The target is a type II toxin-antitoxin system HicB family antitoxin from Desulfofustis sp. PB-SRB1.

Target sequence: MERFINIHVEKLPEGVYLATSDDVPGLVAQGRTVTETMEIARDVARKLLEAQAERRTSPSLQIVGDAFDCALVVGG

Starting nanobody, numbered sequentially rather than by an antibody scheme: QVQLQESGGGLVQPGGSLRLSCAASGSFLENVLVGWYRQPPGKQREWVATIQPFDYITYADSVKGRFAISRDNAKNTVYLQMNDLKPEDTAVYYCNAIEGRRRSWGQGTQVTVSS

Predicted complex (target, then binder):
């Protein structure tokens, strides 16, 4: 079952990107581009949510519906 | 709050190798993002490599293939193996841990690559 999470992405002073999320406690991901950072964040989030489900501590997240709008980050 | 201590720096000739260590206390590195950064003389601090939860690893292009980051959870320590060192690798190397959005830094260890 696919769910939405919100990601906060910022560029660090040293030129790499950091992703965090209030929706997934413990999520941190860093990459060289926004795209790489989001790819890592998605996989880390999936693994964290799987671990939370095993402990029955899953957060309440919005389920992806039949239709929605979203933004994509593209490069280059 | 995690506390970090780097070690393993020194003077080495071009083409040589060093292994840096970042030992942690006050928190476990297994669950946090750990990065190596460096500040060359007269320049801004720059990113070198990162190891993150579930062992996702990334490298700056300038060190890819020469440096390797790893973690030993039993010793709560992250390593940076630096091979084929070049004069431009001369810098103070810092390790950094990110818990949530909080960045914690070590004191730094000097690496000098010189003939």
């Amino acid at each position: 079952m696919e769910r939405f999470i919100n990601i906060h992405v910022e560029k660090l002073p040293e030129g790499v990107y950091l992703a965090t999320s209030d929706d997934v406690p413990g999520l941190v991901a860093q990459g060289r581009t926004v795209t790489e950072t989001m790819e890592i964040a998605r996989d880390v989030a999936r693994k964290l949510l799987e671990a939370q489900a095993e402990r029955r501590t899953s957060p309440s997240l919005q389920i992806v519906g039949d239709a929605f709008d979203c933004a994509l980050v593209v490069g280059g | 709050q995690v506390q970090l201590q780097e070690s393993g720096g020194g003077l080495v000739q071009p083409g040589g190798s060093l292994r840096l260590s970042c030992a942690a206390s006050g928190s476990f590195l297994e669950n946090v993002l750990v990065g190596w950064y460096r500040q060359p003389p007269g320049k801004q601090r720059e990113w070198v490599a990162t190891i993150q939860p579930f062992d996702y690893i990334t490298y700056a292009d300038s060190v890819k293939g020469r440096f390797a980051i790893s973690r030993d959870n039993a010793k709560n320590t992250v390593y940076l193996q630096m091979n084929d060192l070049k004069p431009e690798d001369t810098a103070v190397y810092y390790c950094n841990a990110i818990e949530g959005r909080r960045r914690s830094w070590g004191q730094g260890t000097q690496v000098t690559v010189s003939s």

All structures and binding effects here are computed, not measured.

## Candidate 1: position 56

Changing the nanobody's tyrosine 56 to phenylalanine, in CDR2, appears to improve predicted binding. Tyr56 lies against the target's helix at Ile40, Asp43 and Val44, hydrogen bonding to Asp43 and Lys47. Phe56 gives up those bonds but rests on Asp43, Val44 and Lys47, while the nanobody's Gln52 reaches target Ile40 and its Pro53 reaches Val44. Closer nonpolar packing may outweigh the hydroxyl's bonds. This candidate becomes the parent, the design that further substitutions build on.

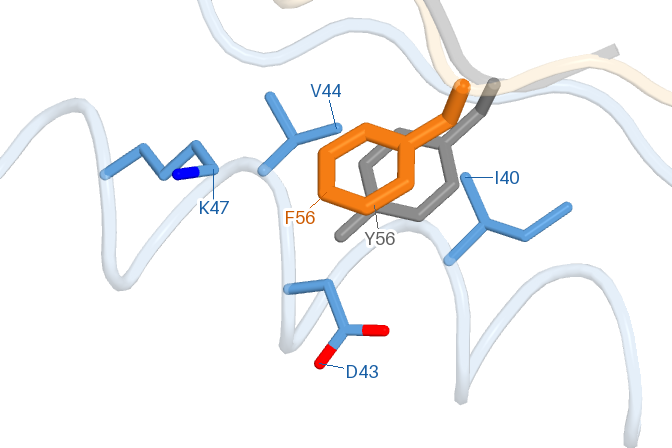
Tyrosine 56 to phenylalanine near Ile40, Asp43, Val44 and Lys47, with the old side chain gray, the new one orange and target residues blue. Throughout, dashed lines are the polar contacts of just the one model drawn; the discussion ignores those that don't recur across predictions.

## Candidate 2: positions 52 and 56

With glutamine 52 to asparagine and phenylalanine 56 to arginine, binding is expected to decrease relative to the parent. Gln52 hydrogen bonds to the backbone of the target's Gln30, which the shorter asparagine fails to reach. Arg56 trades the ring's helix contacts for target Ile40 alone. Either loss could be responsible, and the parent stays.

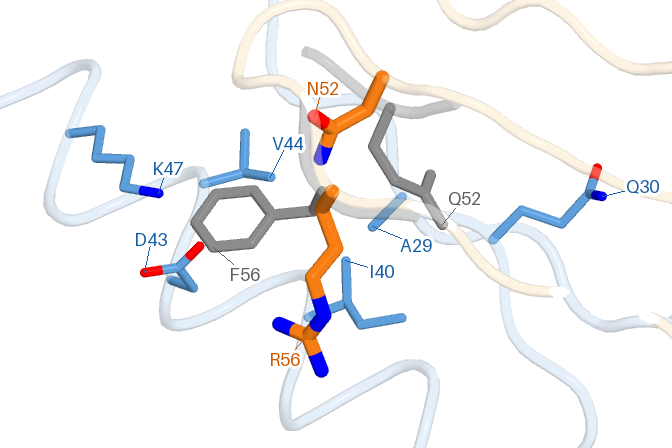
Glutamine 52 to asparagine and phenylalanine 56 to arginine, with target Gln30, Ile40, Asp43, Val44 and Lys47.

## Candidate 3: position 54

The modelled interaction of the phenylalanine 54 to tryptophan variant loses a great deal of strength against the parent. Both rings, in CDR2, contact the target's Val44, Lys47 and Leu48. However, the nanobody's Gln52 loses target Ile40, and its Pro53 loses Val28 and Val44. The larger ring probably pushes the loop out of place, and it is dropped.

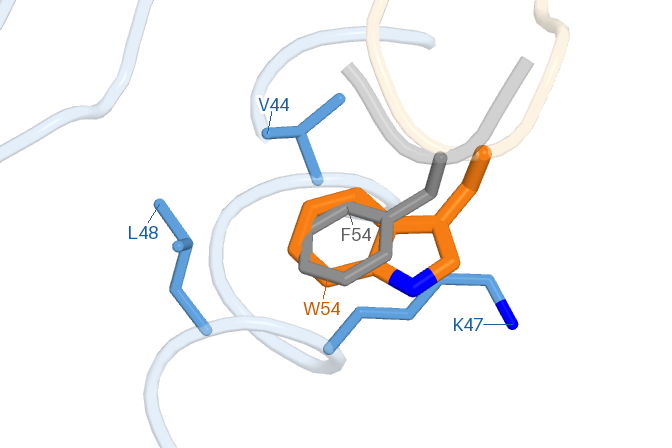
Phenylalanine 54 to tryptophan beside target Val44, Lys47 and Leu48.

## Candidate 4: positions 50 and 103

Pairing threonine 50 to valine with arginine 103 to glycine appears to impair predicted binding. Valine matches the shape of CDR2's Thr50 but cannot keep its hydrogen bond to the target's Gln30. In CDR3, glycine removes a salt bridge to target Glu14. Two polar links vanish together, so their costs cannot be separated. Neither substitution is kept.

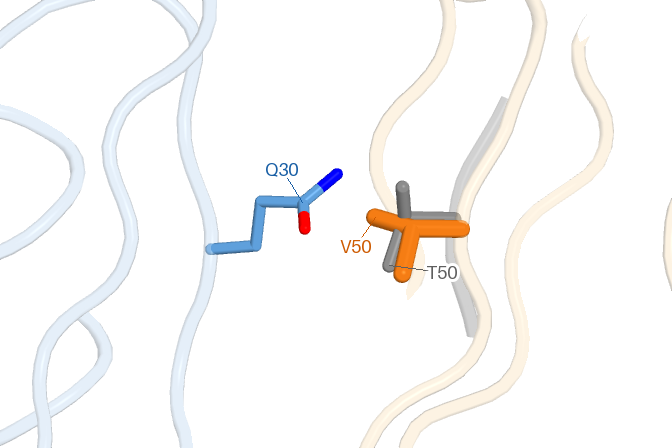
Threonine 50 to valine beside target Gln30.

## Candidate 5: position 57

Once isoleucine 57 is changed to threonine, binding is expected to stay about level. Although this position sits in CDR2, neither side chain makes lasting contact with the target, which likely explains the indifference. The parent keeps isoleucine.

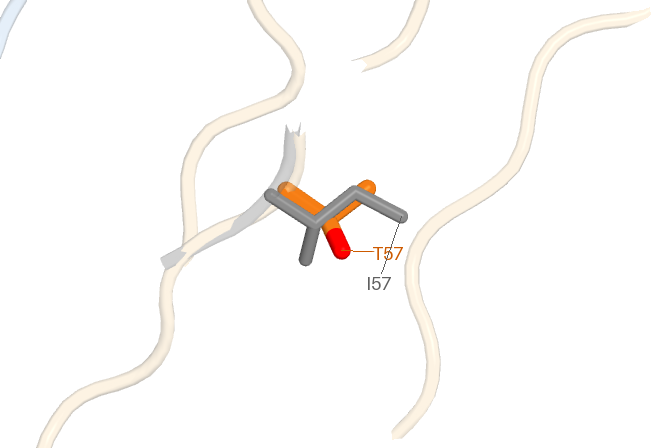
Isoleucine 57 to threonine, with no target residue close enough to draw.

## Candidate 6: positions 50 and 53

The variant with threonine 50 to histidine and proline 53 to tyrosine makes a far weaker predicted interaction. His50 hydrogen bonds to the target's Gln30, including its backbone. Tyr53 bonds to the backbone of target Gly26 and keeps Val44, but loses Val28. The extra hydrogen bonds evidently do not compensate, perhaps because the bulkier residues crowd the site or because proline shapes the loop. Both are discarded.

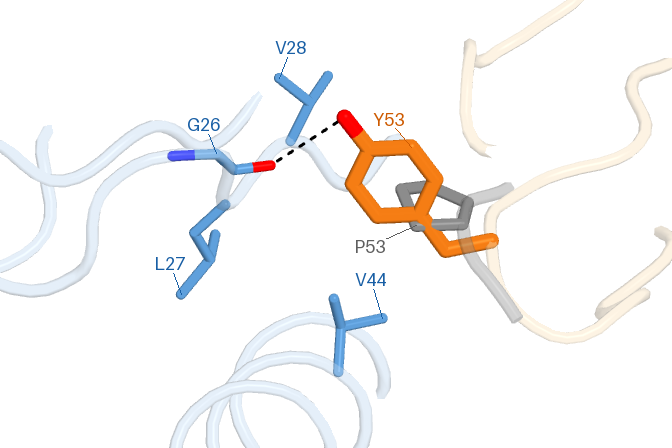
Proline 53 to tyrosine among target Gly26, Leu27, Val28 and Val44.

## Candidate 7: positions 56 and 100

Phenylalanine 56 to isoleucine with glycine 100 to tyrosine appears to have little effect on predicted binding. Ile56 contacts the target's Ile40 in place of Asp43, Val44 and Lys47. In CDR3, Gly100 only grazes the target, whereas Tyr100 leans on its Asp22 and hydrogen bonds to it. A gain may offset a loss, or both may be neutral. The parent is unchanged.

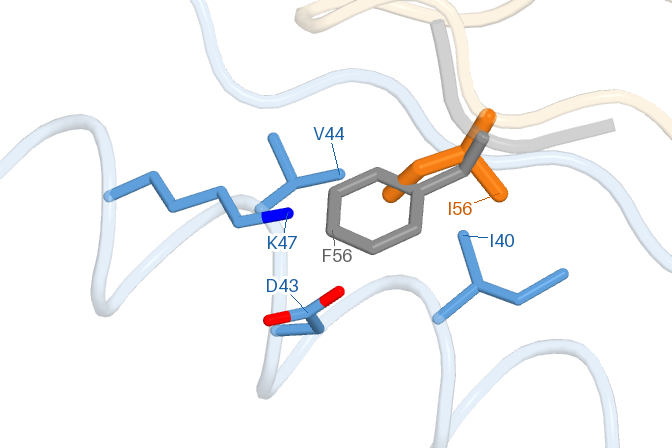
Phenylalanine 56 to isoleucine near target Ile40, Asp43, Val44 and Lys47.

## Candidate 8: positions 54 and 98

With phenylalanine 54 to aspartate and isoleucine 98 to phenylalanine, binding is expected to fall below the parent's. Asp54 forms a salt bridge with the target's Lys47 but abandons Val44 and Leu48, and the nanobody's Phe56 shifts toward target Ile40. In CDR3, Phe98 keeps target Leu18 and adds Leu12. Lost hydrophobic cover on the helix seems the likelier cause, and the pair is set aside.

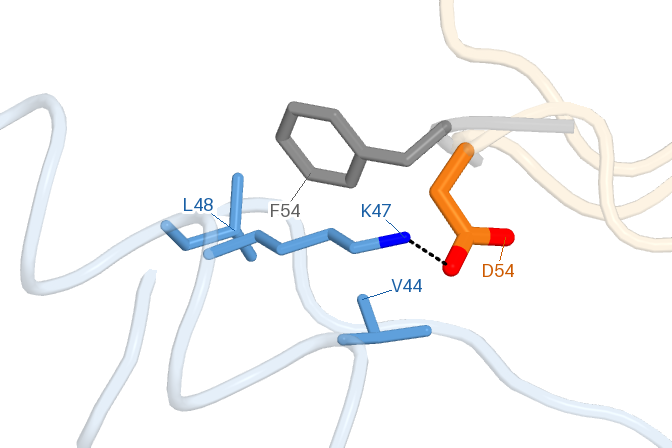
Phenylalanine 54 to aspartate beside target Val44, Lys47 and Leu48.

## Candidate 9: positions 58 and 98

The variant with threonine 58 to arginine and isoleucine 98 to lysine roughly keeps the parent's predicted strength. CDR2's Thr58 hardly meets the target, while Arg58 contacts its Ile40 and forms a salt bridge with Glu36. Lys98 keeps target Leu18 and hydrogen bonds to Gln30. Meanwhile, the nanobody's Arg101 loses its bond to target Thr20, and its Arg103 switches from Glu14 to Glu10. These exchanges may cancel, and the parent stands.

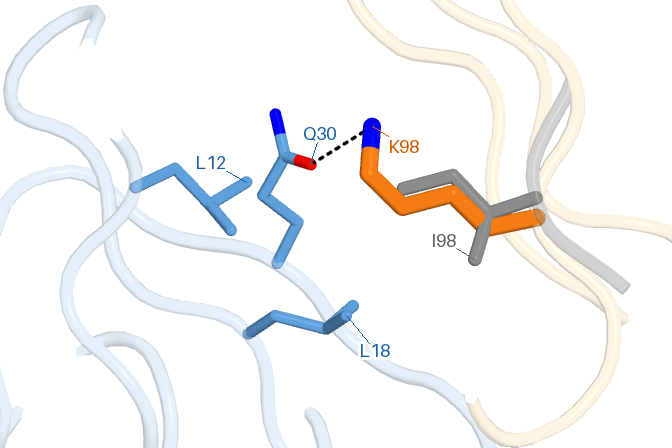
Isoleucine 98 to lysine near target Leu12, Leu18 and Gln30.

## Candidate 10: position 101

Arginine 101 to histidine, in CDR3, appears to leave predicted binding much the same. Arg101 rests on the target's His8 and hydrogen bonds to Thr20, whereas histidine only brushes Thr20 and Asp22. The arginine's contacts therefore seem to contribute little, though it stays in the parent.

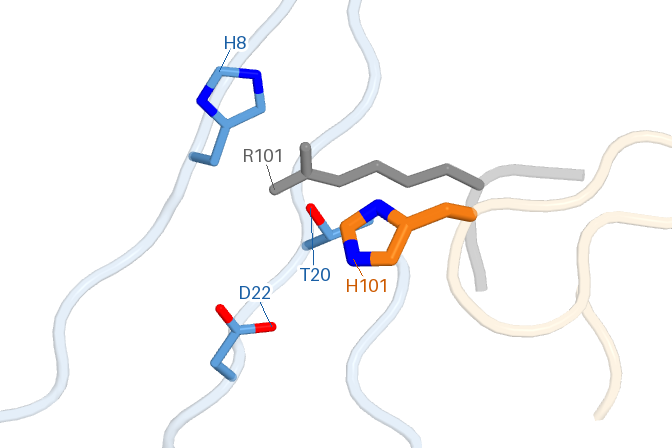
Arginine 101 to histidine near target His8, Thr20 and Asp22.

## Candidate 11: position 59

After changing tyrosine 59 to phenylalanine, binding is expected to hold roughly steady. Both rings sit at the end of CDR2 and only skim the target's Arg32, so the hydroxyl seems to have no role at the interface. Tyrosine is retained.

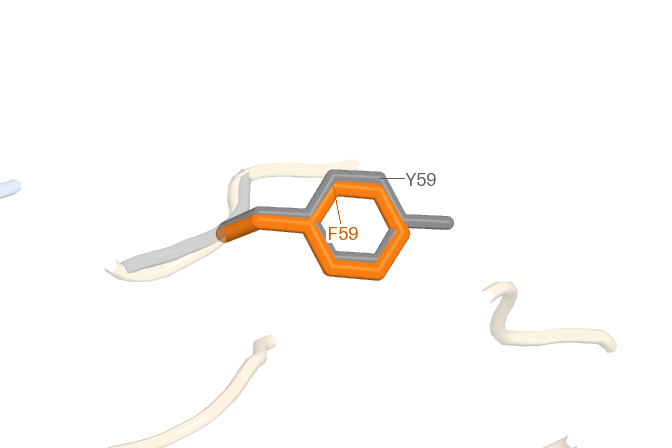
Tyrosine 59 to phenylalanine, with no target residue close enough to draw.

## Candidate 12: positions 54 and 101

The modelled interaction weakens sharply with phenylalanine 54 to glutamate and arginine 101 to leucine. Glu54 touches the target's Lys47 but leaves Val44 and Leu48. Leu101 gives up the arginine's hold on target His8 and Thr20. Since histidine is tolerated at 101, suspicion falls mainly on placing a charge against the hydrophobic patch. Neither change carries forward.

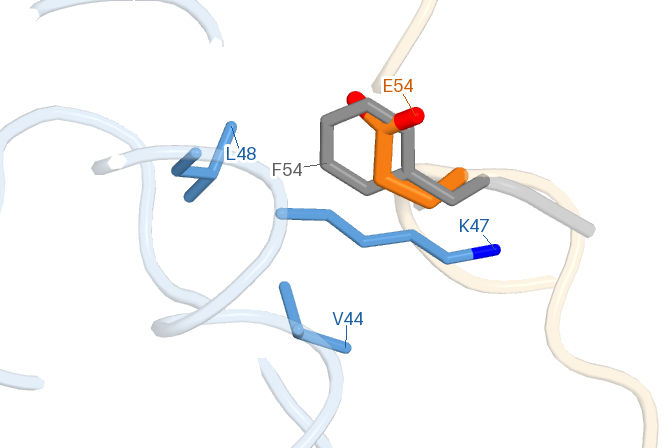
Phenylalanine 54 to glutamate beside target Val44, Lys47 and Leu48.

## Candidate 13: positions 52 and 58

Glutamine 52 to asparagine with threonine 58 to asparagine appears to impair predicted binding severely. Position 58 remains on the fringe, but Asn52 again loses the target's Gln30 and Ile40. As in candidate 2, the nanobody's Leu33 loses target Ala29, and its Pro53 loses Val28 and Val44. The repetition suggests that glutamine's length helps seat the loop. The parent remains.

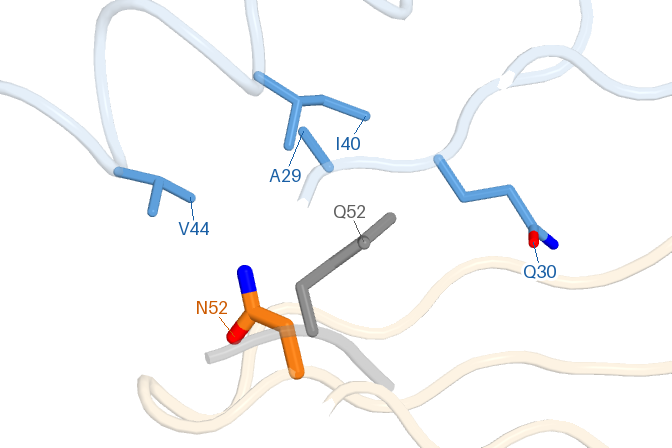
Glutamine 52 to asparagine near target Ala29, Gln30, Ile40 and Val44.

## Candidate 14: positions 54 and 98

With phenylalanine 54 to aspartate and isoleucine 98 to valine, binding is expected to drop steeply. Asp54 again swaps hydrophobic packing for a salt bridge to the target's Lys47, and now sits near the like charge of its Asp43. Val98 contacts target Leu18 and Val28. Charge repulsion or the smaller residue at 98 might explain the greater loss than in candidate 8. The pair is rejected.

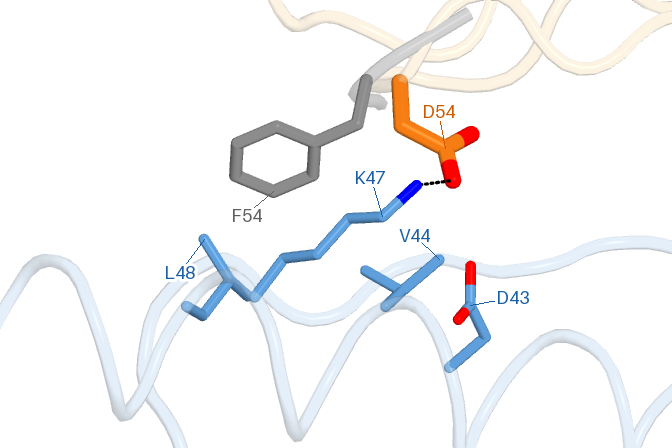
Phenylalanine 54 to aspartate among target Asp43, Val44, Lys47 and Leu48.

## Candidate 15: positions 28 and 32

The variant with phenylalanine 28 to serine and valine 32 to lysine gains predicted strength over the parent. Neither CDR1 position holds a steady target contact, before or after. Elsewhere, the nanobody's Arg101 gains a salt bridge to the target's Asp22. The effect may be indirect, through loop shape or charge, but the contacts do not settle it. Both substitutions enter the new parent.

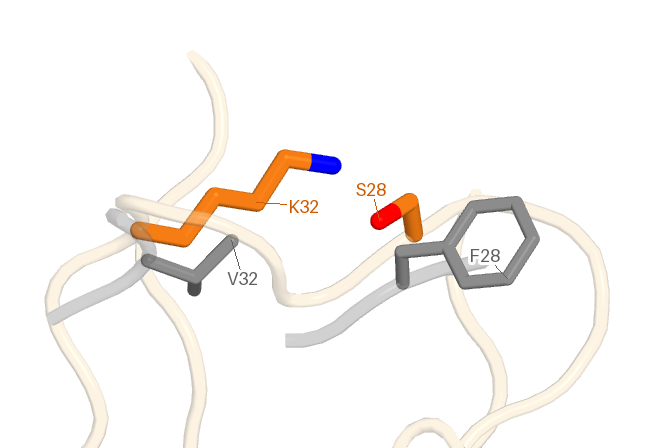
Phenylalanine 28 to serine and valine 32 to lysine, with no target residue close enough to draw.

## Candidate 16: position 59

Tyrosine 59 to glutamine appears to make little difference to predicted binding. Like the rings tried here, glutamine scarcely reaches the target's Arg32, suggesting that this position need not be aromatic. The parent keeps tyrosine.

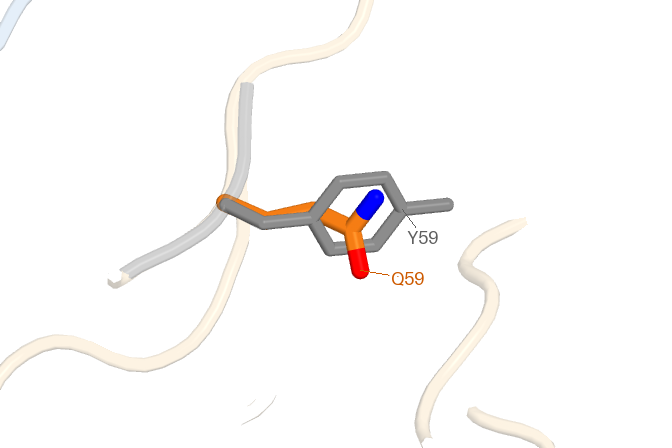
Tyrosine 59 to glutamine, with no target residue close enough to draw.

## Candidate 17: positions 31 and 33

Once asparagine 31 becomes leucine and leucine 33 becomes isoleucine, both in CDR1, binding is expected to decrease. Position 31 stays peripheral, and Ile33 covers the target's Val28, Ala29 and Gln30 just as leucine does. Among several shifts elsewhere, the nanobody's framework Tyr37 loses its hydrogen bond to target Gln30. Isoleucine's different branching may disturb the fit, though neither change is tested alone. Both are dropped.

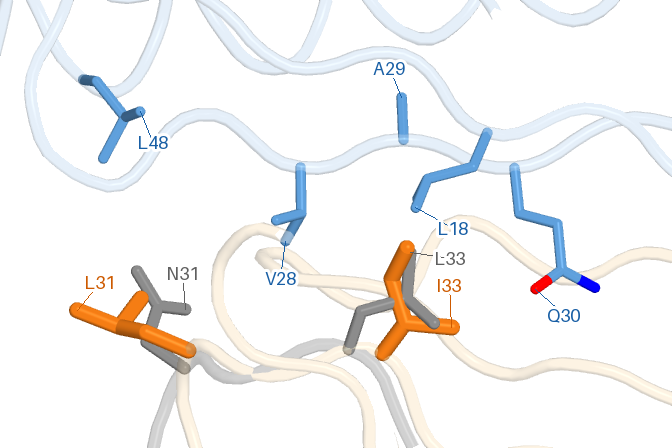
Asparagine 31 to leucine and leucine 33 to isoleucine, with target Leu18, Val28, Ala29, Gln30 and Leu48.

## Candidate 18: positions 52 and 58

The predicted interaction is much weaker with glutamine 52 to isoleucine and threonine 58 to tyrosine. Ile52 touches the target's Ala29, but its side chain cannot hydrogen bond to the Gln30 backbone. Tyr58 reaches target Ile40, while the nanobody's Pro53 and Phe54 both lose target Val44. This again suggests that Gln52 anchors the loop, though the tyrosine may share the blame. The parent stays.

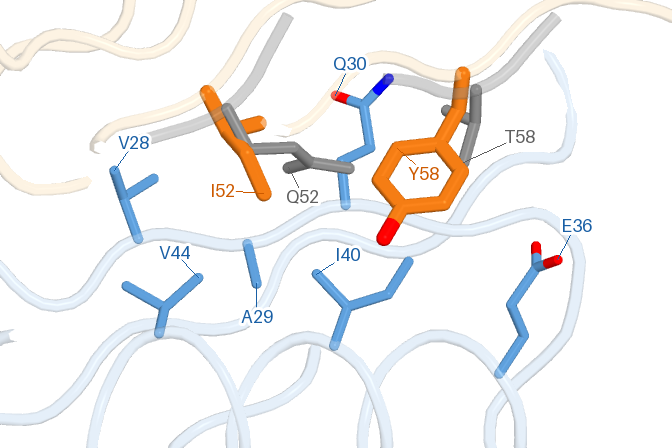
Glutamine 52 to isoleucine and threonine 58 to tyrosine, with target Val28, Ala29, Gln30, Glu36, Ile40 and Val44.

## Candidate 19: position 50

Threonine 50 to leucine appears to impair predicted binding greatly. Leucine presses against the target's Gln30 without threonine's hydrogen bond, and the nanobody's Gln52 loses target Ile40. Together with the valine and histidine candidates, this suggests a site that needs both small size and polarity. Threonine is kept.

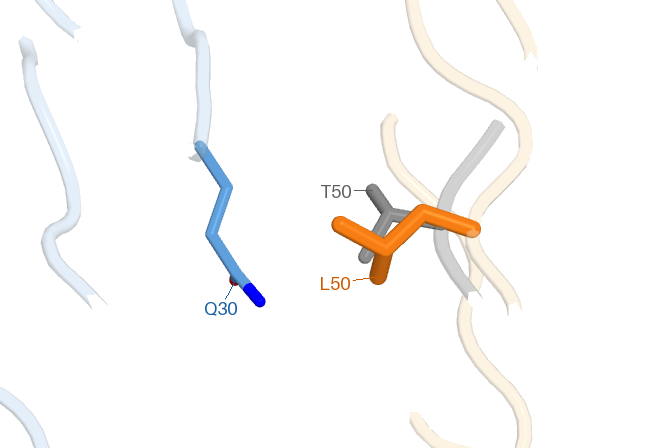
Threonine 50 to leucine beside target Gln30.

## What this target wants

The best design overall is candidate 15, which carries tyrosine 56 to phenylalanine, phenylalanine 28 to serine and valine 32 to lysine. It is predicted to bind far better than the starting nanobody, with a confidently modelled interface.

Final sequence: QVQLQESGGGLVQPGGSLRLSCAASGSSLENKLVGWYRQPPGKQREWVATIQPFDFITYADSVKGRFAISRDNAKNTVYLQMNDLKPEDTAVYYCNAIEGRRRSWGQGTQVTVSS

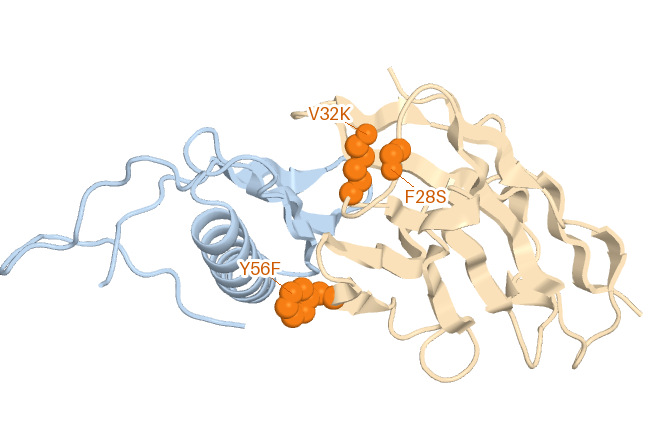
The final complex, with the target pale blue, the nanobody pale orange and side chains that differ from the start as orange spheres.

The predictions favor a closely fitted CDR2. Against the target's helix, they prefer phenylalanine at nanobody position 54, covering Val44, Lys47 and Leu48, with Pro53 alongside and phenylalanine over tyrosine at 56. Around the target's strand residue Gln30, they favor hydrogen bonds from a small Thr50 and a longer Gln52, supported by the nanobody's Leu33 and Tyr37.

Salt bridges complete the modelled interface: nanobody Arg45 and Arg103 pair with target Glu14, Asp61 with target Arg32, and Arg101 with target Asp22. Nanobody positions 57 and 59 tolerate the changes tried, as does 101 with histidine. Ser28 and Lys32 are favored as a pair, despite making no steady contact.

The predictions argue against tryptophan or an acid at 54, shortening Gln52 or making it nonpolar, and bulky or nonpolar residues at 50. On this target, an added hydrogen bond or salt bridge is no guarantee of better predicted binding, especially when it costs hydrophobic packing on the helix.